# Designing a nanobody against the Clostridium regulator Xre

The target is Xre, a helix-turn-helix transcriptional regulator from Clostridium; the sequence used here may represent just one domain.

Target sequence: MKQISLEIFAKRLKKLREDSGLSTRALGELIGTSNATISRYETGKRDPDLILVHNIAKHFNVTIEYLCGEDTDSDEESLIKMFSGLSEESKKDAIKYITYLSEKER

The binder is a 118-residue nanobody, numbered sequentially along the chain.

Starting nanobody: QVQLVESGGGLVQAGGSLRLSCAASGSTSSIRAMGWYRQAPGKERELVAAILRRSGITYYADSVKGRFTISRDNAKNTVYLQMNSLKPEDTAVYYCAAMARGRENPYWGQGTQVTVSS

Predicted complex (target, then binder):
């Protein structure tokens, strides 16, 4: 049974915020909390509230699992992100290959 | 739209146990996480326990670690809170919450009263 990693949460939150160019105050305003709360999350001094973690993940377009200690998004979510960035031609090719694999495994 | 229905609250003596259930219905595939909050009179609502839908990662407030266990039955779209070794300080209204894709605000249940007598 996995439990949340506060250390990983703090590191990933700080990196996402800094890579986006946001101050703790700016992020707090965007997700409905204070800069002090963001700072405490980023230093590991505050347990995450589920609603705020959800809204942080939503803002940065990452999964709650990623923030909470998983190595990457789920395979399905990672695939969706990669697929969305493909050209229409490449999307058609990806669908063909996935279809092939699905039929092969029957 | 997601509807949440809690059950299992009641009156119990200190040291006793209760099991809360929260059944979700409607657009349940959008749910990413579920949890239990509680609110005692004169206090703010606080997160007690949470479970993520896909990974099953759990969270527990320090005040309940080792005594409470959150679990899920995905086939029934239901989460449970097993509450053991109950203390008078656990007396509160317990609310089920569901975080859904694309929504900022959670879905909430109506709440179920838990009263622990000394």
């Amino acid at each position: 049974m996995k439990q949340i990693s506060l250390e990983i949460f703090a590191k990933r939150l700080k990196k996402l915020r800094e890579d986006s160019g946001l101050s703790t105050r700016a992020l707090g305003e965007l997700i409905g909390t204070s800069n002090a709360t963001i700072s405490r999350y980023e230093t590991g001094k505050r347990d995450p509230d589920l609603i705020l973690v959800h809204n942080i993940a939503k803002h940065f377009n990452v999964t709650i699992e990623y923030l909470c200690g998983e190595d990457t998004d789920s395979d399905e979510e990672s695939l969706i992100k990669m697929f969305s960035g493909l050209s229409e031609e490449s999307k058609k090719d990806a669908i063909k290959y996935i279809t092939y694999l699905s039929e092969k495994e029957r | 739209q997601v509807q949440l229905v809690e059950s299992g609250g009641g009156l119990v003596q200190a040291g006793g146990s209760l099991r809360l259930s929260c059944a979700a219905s409607g657009s349940t595939s959008s749910i990413r996480a579920m949890g239990w909050y509680r609110q005692a009179p004169g206090k703010e609502r606080e997160l007690v326990a949470a479970i993520l839908r896909r990974s099953g990662i759990t969270y527990y407030a320090d005040s309940v670690k080792g005594r409470f266990t959150i679990s899920r039955d995905n086939a029934k779209n239901t989460v449970y809170l097993q509450m053991n070794s109950l203390k008078p300080e656990d007396t509160a209204v317990y609310y089920c919450a569901a975080m859904a894709r694309g929504r900022e605000n959670p879905y909430w249940g109506q709440g179920t009263q838990v009263t622990v007598s000394s």

The site on Xre includes a helical surface bearing Leu50, Ile51, His54, Ile64 and Cys68. Around it lie the N-terminal segment, Met1 to Ile4, and the acidic residues Asp47, Asp49, Glu65 and Glu70.

All structures and binding effects here are computed estimates that only experiments could confirm. Each mutant is built from, and compared with, the best design so far, called the reference.

## 1. P106L

The CDR3 mutation P106L comes out far behind the starting design in the prediction. The original proline rests against the target's Ile51, whereas the mutant cannot be placed on Xre with confidence. Leucine is also hydrophobic, so the loss may reflect proline's compact shape or its restraint of the loop backbone.

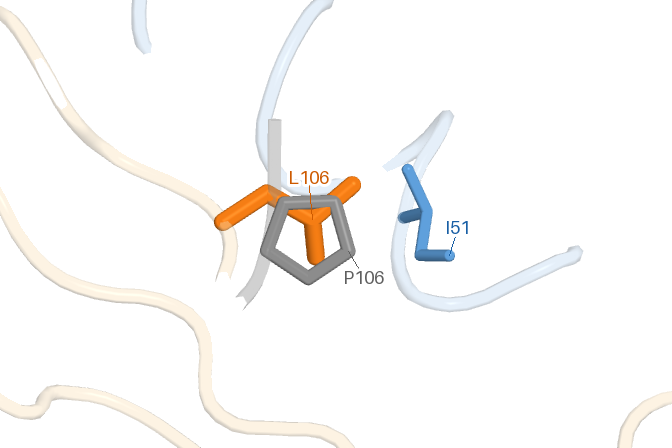
P106L beside the target's Ile51, with the old side chain in gray, the new one in orange and target residues in blue. In every panel, a dashed line is a polar contact in that particular model; the description keeps to bonds found in a majority of the models.

## 2. M99Q

With M99Q, also in CDR3, the modelled interaction gets much weaker. Met99 lies against the target's Leu50, Ile51 and His54, and glutamine leaves the binding orientation uncertain. The side chains are similar in length, but a polar amide probably pays a price for shedding water on this largely hydrophobic patch.

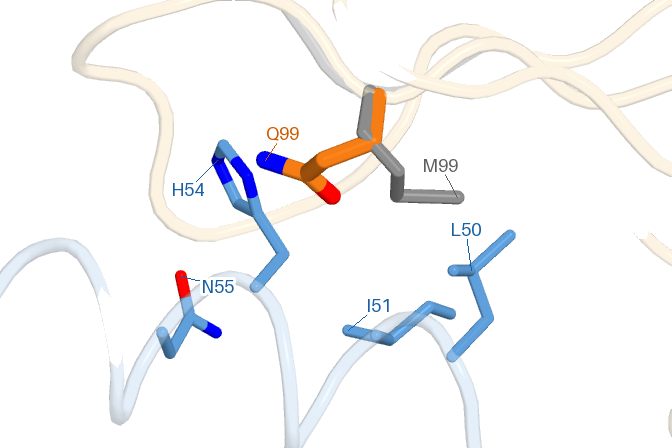
M99Q, overlaid on the reference pose, with the target's Leu50, Ile51, His54 and Asn55.

## 3. R53Y

R53Y in CDR2 is about level with the reference by the score. Arginine and tyrosine alike only graze the target's Glu65, suggesting that this position contributes little. A salt bridge appears between the binder's Arg101 and the target's Glu76 without a clear benefit, and the mutation is not kept.

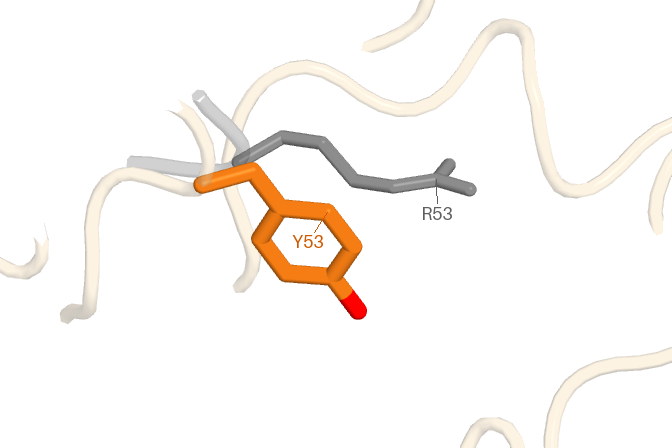
R53Y, with no target residue near enough to be drawn.

## 4. L52F+T58I

The CDR2 pair L52F+T58I is far inferior by the score. In the reference, Leu52 nestles against the target's Ile64, Glu65 and Cys68, while Thr58 forms backbone-to-backbone hydrogen bonds with its Lys2 and Ile4. No reliable complex emerges for the mutant. Phenylalanine may crowd the leucine's space, but the two effects cannot be separated.

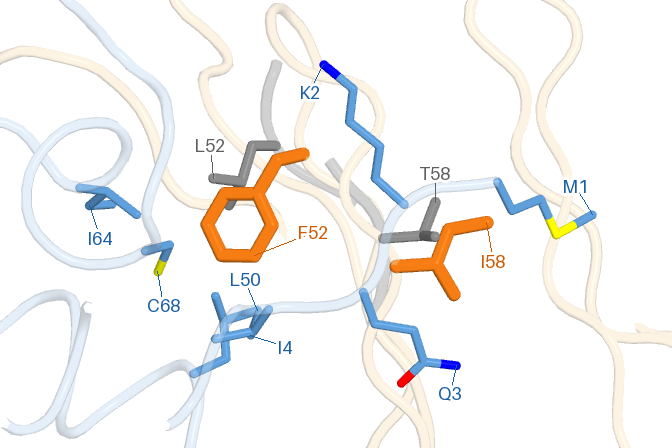
L52F+T58I with the target's Met1 to Ile4, Leu50, Ile64 and Cys68.

## 5. G35L

G35L, in CDR1, makes the modelled interaction much weaker. Gly35 just brushes the target's Leu50, and the mutant has no dependable docking position. Leucine might seem a natural partner for leucine, but the absence of a side chain here may be what gives the target room to approach.

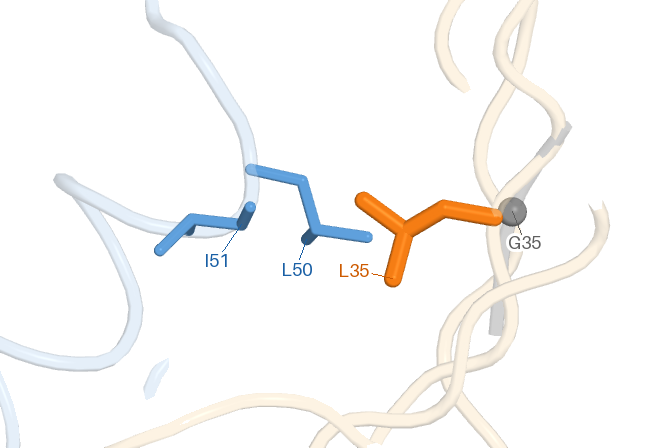
G35L, overlaid on the reference pose, near the target's Leu50 and Ile51.

## 6. T58I+M99L

Combining CDR2 and CDR3 mutations, T58I+M99L comes out behind in the prediction. Placement is again uncertain, so neither the backbone pairing of residue 58 nor the hydrophobic contacts of residue 99 can be confirmed. Branched leucine may fit less well than flexible methionine, although T58I could equally be responsible. The starting design remains the reference.

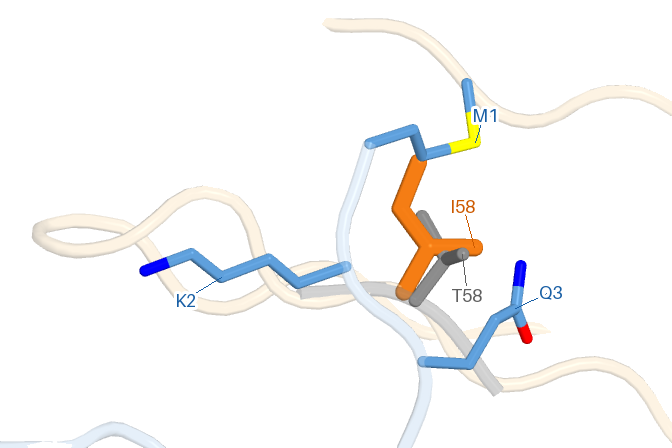
The T58I mutation of this pair, beside the target's Met1, Lys2 and Gln3.

## 7. I57L

I57L in CDR2 is superior by the score and becomes the reference. Isoleucine contacts the target's Lys2, Gln3, Ile4 and Glu70; leucine keeps the first two and trades the others for Cys68. The framework residue Tyr37 also settles against the target's Asp49. Moving the side-chain branch away from the backbone may ease the fit beside the target's N-terminal segment.

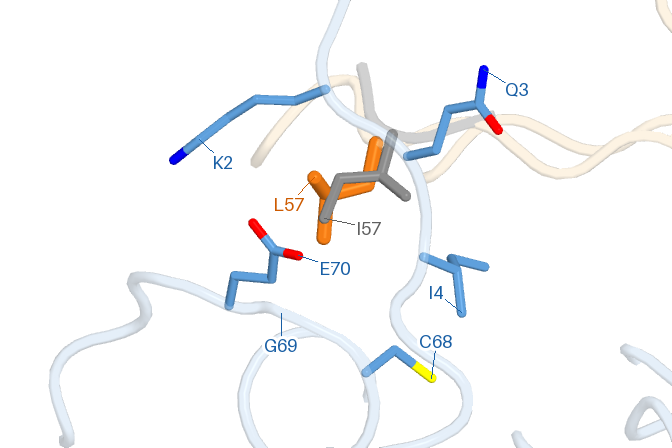
I57L among the target's Lys2, Gln3, Ile4, Cys68, Gly69 and Glu70.

## 8. L57M+Y59M

The modelled interaction gets stronger with L57M+Y59M, and this CDR2 double mutant is the new reference. Met57 retains the target's Lys2 and Cys68, exchanging Gln3 for Ile4 and Gly69. Met59 gives up the tyrosine's hydrogen bond to Asp47 and reaches Ile4, Leu50 and Val53 on the target.

Burying a flexible nonpolar chain among these hydrophobic residues may be worth more than the lost polar contact. Because the mutations arrive together, neither can take the credit alone.

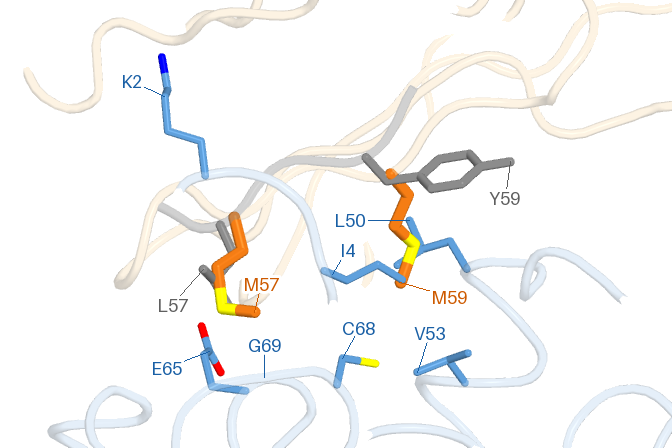
L57M+Y59M with the target's Lys2, Ile4, Leu50, Val53, Cys68 and Gly69.

## 9. L52P+A100S

L52P+A100S, spanning CDR2 and CDR3, falls far behind in the prediction. In the reference, Leu52 leans on the target's Ile64 and Glu65, while Ala100 makes only slight contact with its His54. The mutant yields no trustworthy arrangement. Proline is the likelier cause, since it shortens the side chain and constrains the backbone, but the serine is not tested separately.

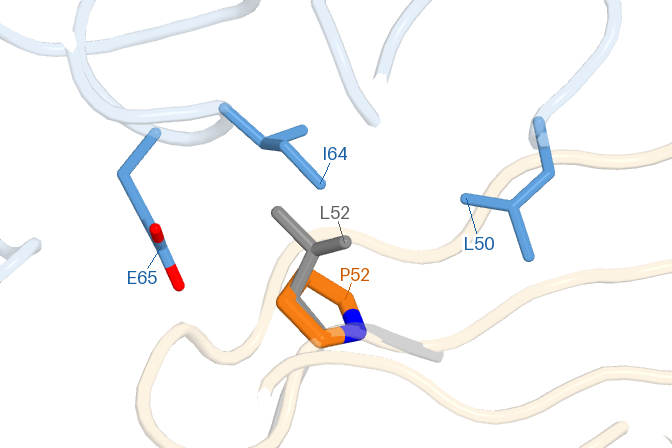
The L52P mutation of this pair, overlaid on the reference pose, with the target's Leu50, Ile64 and Glu65.

## 10. R54N

R54N in CDR2 leaves the modelled interaction essentially unchanged. Arginine lies against the target's Asp75, whereas the shorter asparagine only skims Asp75 and Glu65. The binder's Met57 also picks up the target's Glu70. Despite the acidic surroundings, a positive charge seems dispensable here. The reference stands.

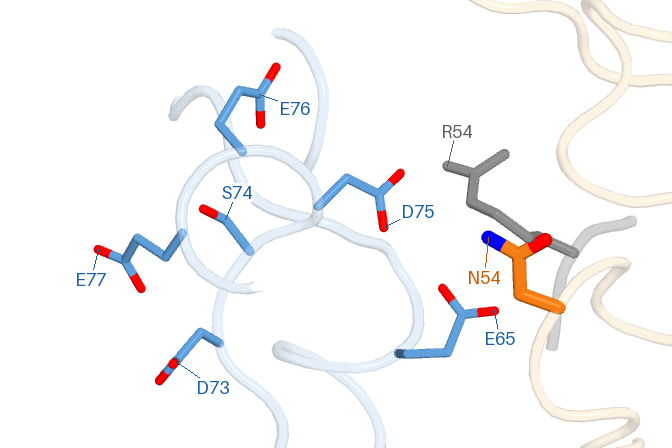
R54N near the target's Glu65 and Asp73 to Glu77.

## 11. T58V

By the score, the CDR2 mutation T58V roughly ties with the reference and is not adopted. Valine preserves the backbone hydrogen bonds to the target's Lys2 and Ile4 and adds contacts with Met1 and Gln3. It resembles threonine in shape but lacks the hydroxyl, which suggests that the backbone pairing matters more than that polar group.

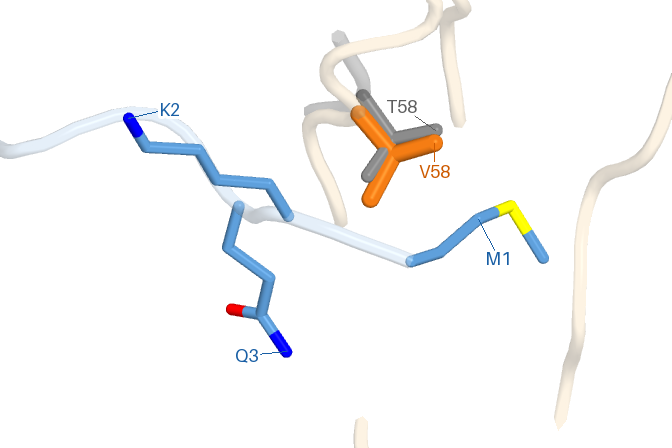
T58V beside the target's Met1, Lys2 and Gln3.

## 12. S55R+G56Y

S55R+G56Y, in CDR2, is inferior by the score. Arg55 loses the serine's hydrogen bond to the target's Glu65 but forms a salt bridge with Glu70. Where glycine hardly met the target's Lys2, Tyr56 pairs with its backbone and lies against Met1. The binder's Arg54 adds a backbone hydrogen bond to Glu65.

These gains do not explain the outcome. Replacing two small loop residues with large ones may carry a conformational cost.

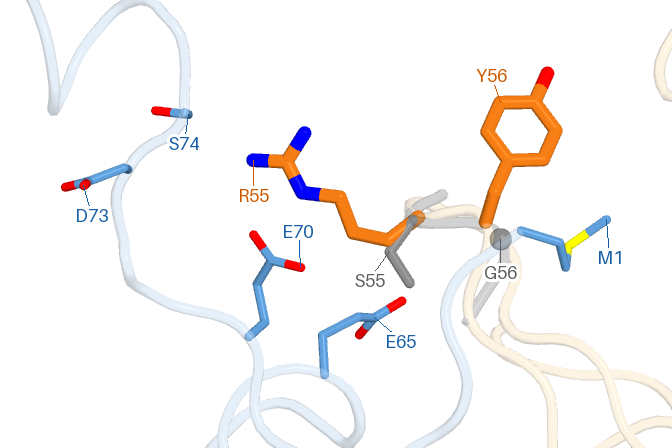
S55R+G56Y with the target's Met1, Glu65, Glu70, Asp73 and Ser74.

## 13. M57G

M57G in CDR2 comes out ahead in the prediction and takes over as the reference. Methionine contacts the target's Lys2, Ile4, Cys68 and Gly69, while glycine only grazes the first two. Its neighbours adjust: Leu52 shifts from the target's Ile64 to Ile4, Ser55 meets Glu70, and Arg32 in CDR1 forms a salt bridge with Glu65.

Removing the side chain may let the loop seat more favorably. As with the earlier move from isoleucine to leucine, less bulk next to the backbone appears to help.

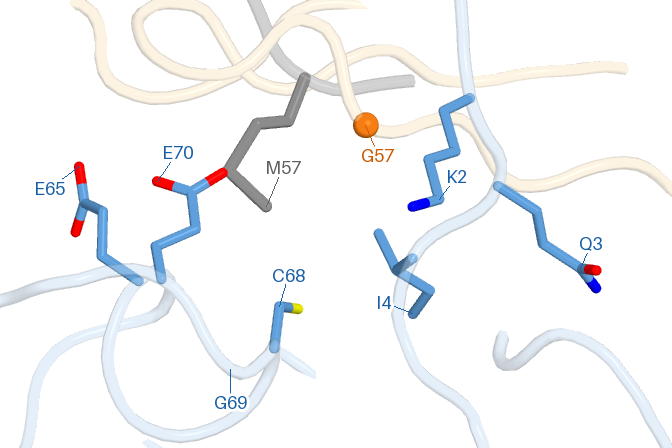
M57G with the target's Lys2 to Ile4, Glu65 and Cys68 to Glu70.

## 14. S27G

The prediction finds little difference for S27G in CDR1, so the reference is retained. Neither serine nor glycine keeps a consistent contact with Xre, as expected for a position outside the main interface. The binder's Asp62 loses a contact with the target's Arg46, at no evident cost.

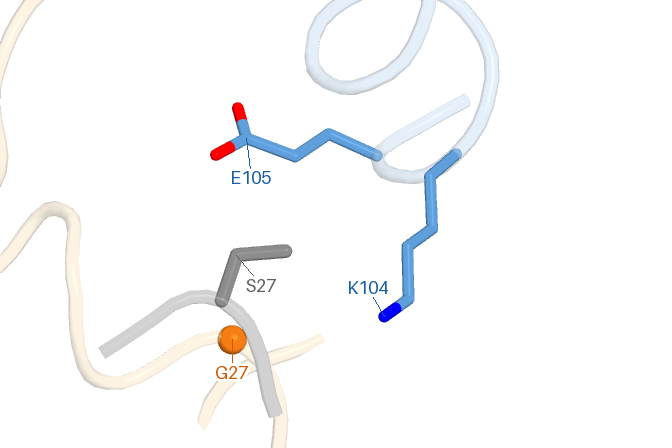
S27G with the target's Lys104 and Glu105.

## 15. G56W+T58H

With the CDR2 pair G56W+T58H, the modelled interaction gets much weaker. For all its size, Trp56 only brushes the target's Lys2. His58 keeps the backbone pairing and adds a hydrogen bond to the Lys2 backbone.

Elsewhere, the binder's Arg32 loses its salt bridge, its Ile51 leaves the target's Met1, and Leu52 moves from Ile4 back to Ile64 and Glu65. Although the binder's Leu47 gains a contact with Leu50, the bulkier pair seems to undo much of the arrangement that came with Gly57.

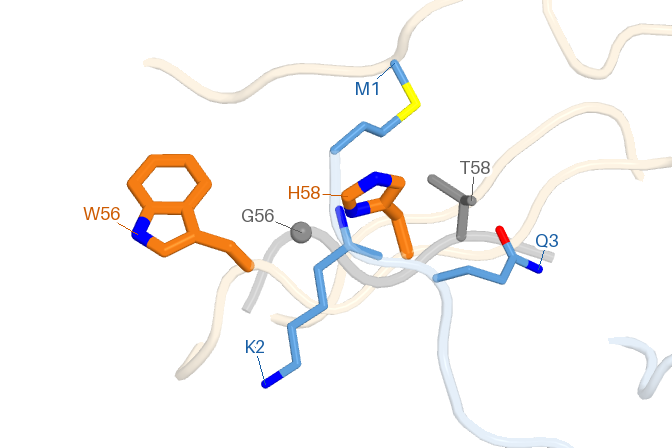
G56W+T58H beside the target's Met1, Lys2 and Gln3.

## 16. S30N+G56F

S30N+G56F, in CDR1 and CDR2, comes out behind in the prediction and is not kept. Residue 30 has no lasting target contact in either form, and Phe56, like glycine, only skims the target's Met1 and Lys2. Leu52 loses the target's Ile4, Asp62 loses Arg46, and Glu104 loses its backbone hydrogen bond to His54.

Every mutant with an aromatic residue at 56 fares worse, suggesting that the loop prefers glycine, although each also carries a second mutation.

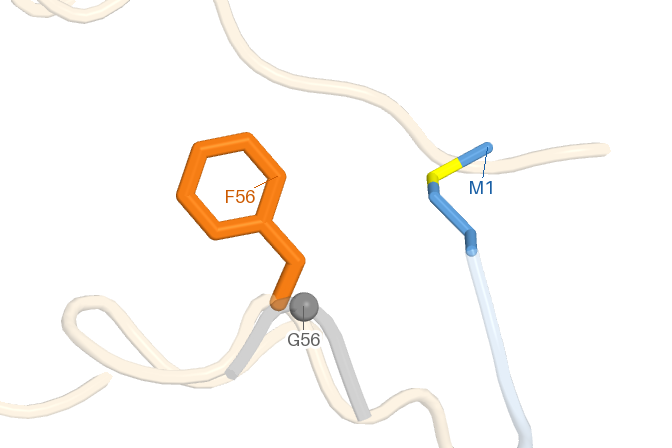
The G56F mutation of this pair, near the target's Met1.

## The resulting design

The best design overall is mutant 13, which differs from the start by I57G+Y59M. It is far superior to the starting nanobody by the score, and its interface is predicted with confidence.

Final nanobody: QVQLVESGGGLVQAGGSLRLSCAASGSTSSIRAMGWYRQAPGKERELVAAILRRSGGTMYADSVKGRFTISRDNAKNTVYLQMNSLKPEDTAVYYCAAMARGRENPYWGQGTQVTVSS

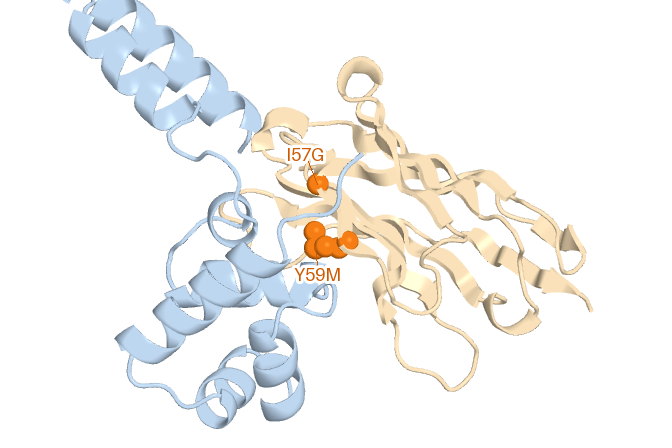
The final complex, with Xre in pale blue, the nanobody in pale orange and the side chains that differ from the start as orange spheres.

## What Xre wants from a binder

The predictions favor close nonpolar coverage of the target's Leu50 and Ile51. The binder's Met99 spans both, Ala33 and Ala50 meet Leu50, and Tyr37, Pro106 and Trp108 meet Ile51. Keep methionine at 99, proline at 106 and glycine at 35, where single substitutions are predicted to be very costly.

In CDR2, the favored combination has Leu52 against the target's Ile4 and Cys68, Met59 against Ile4 and Leu50, and glycine at 56 and 57. Residue 58 pairs its backbone with the target's Lys2 and Ile4, and either threonine or valine serves. Polar contacts border this core, with the binder's Arg32, Tyr37, Ser55, Asp62 and Lys65 meeting the target's Glu65, Asp49, Glu70, Arg46 and Asp47, respectively.

Positions 27, 53 and 54 tolerate the substitutions tried. On the evidence of double mutants only, the predictions disfavor aromatics at 56, phenylalanine or proline at 52, and isoleucine or histidine at 58. Avoid adding bulk to CDR2 merely to gain contacts, since the modelled interface seems to benefit more from room for the loop to settle.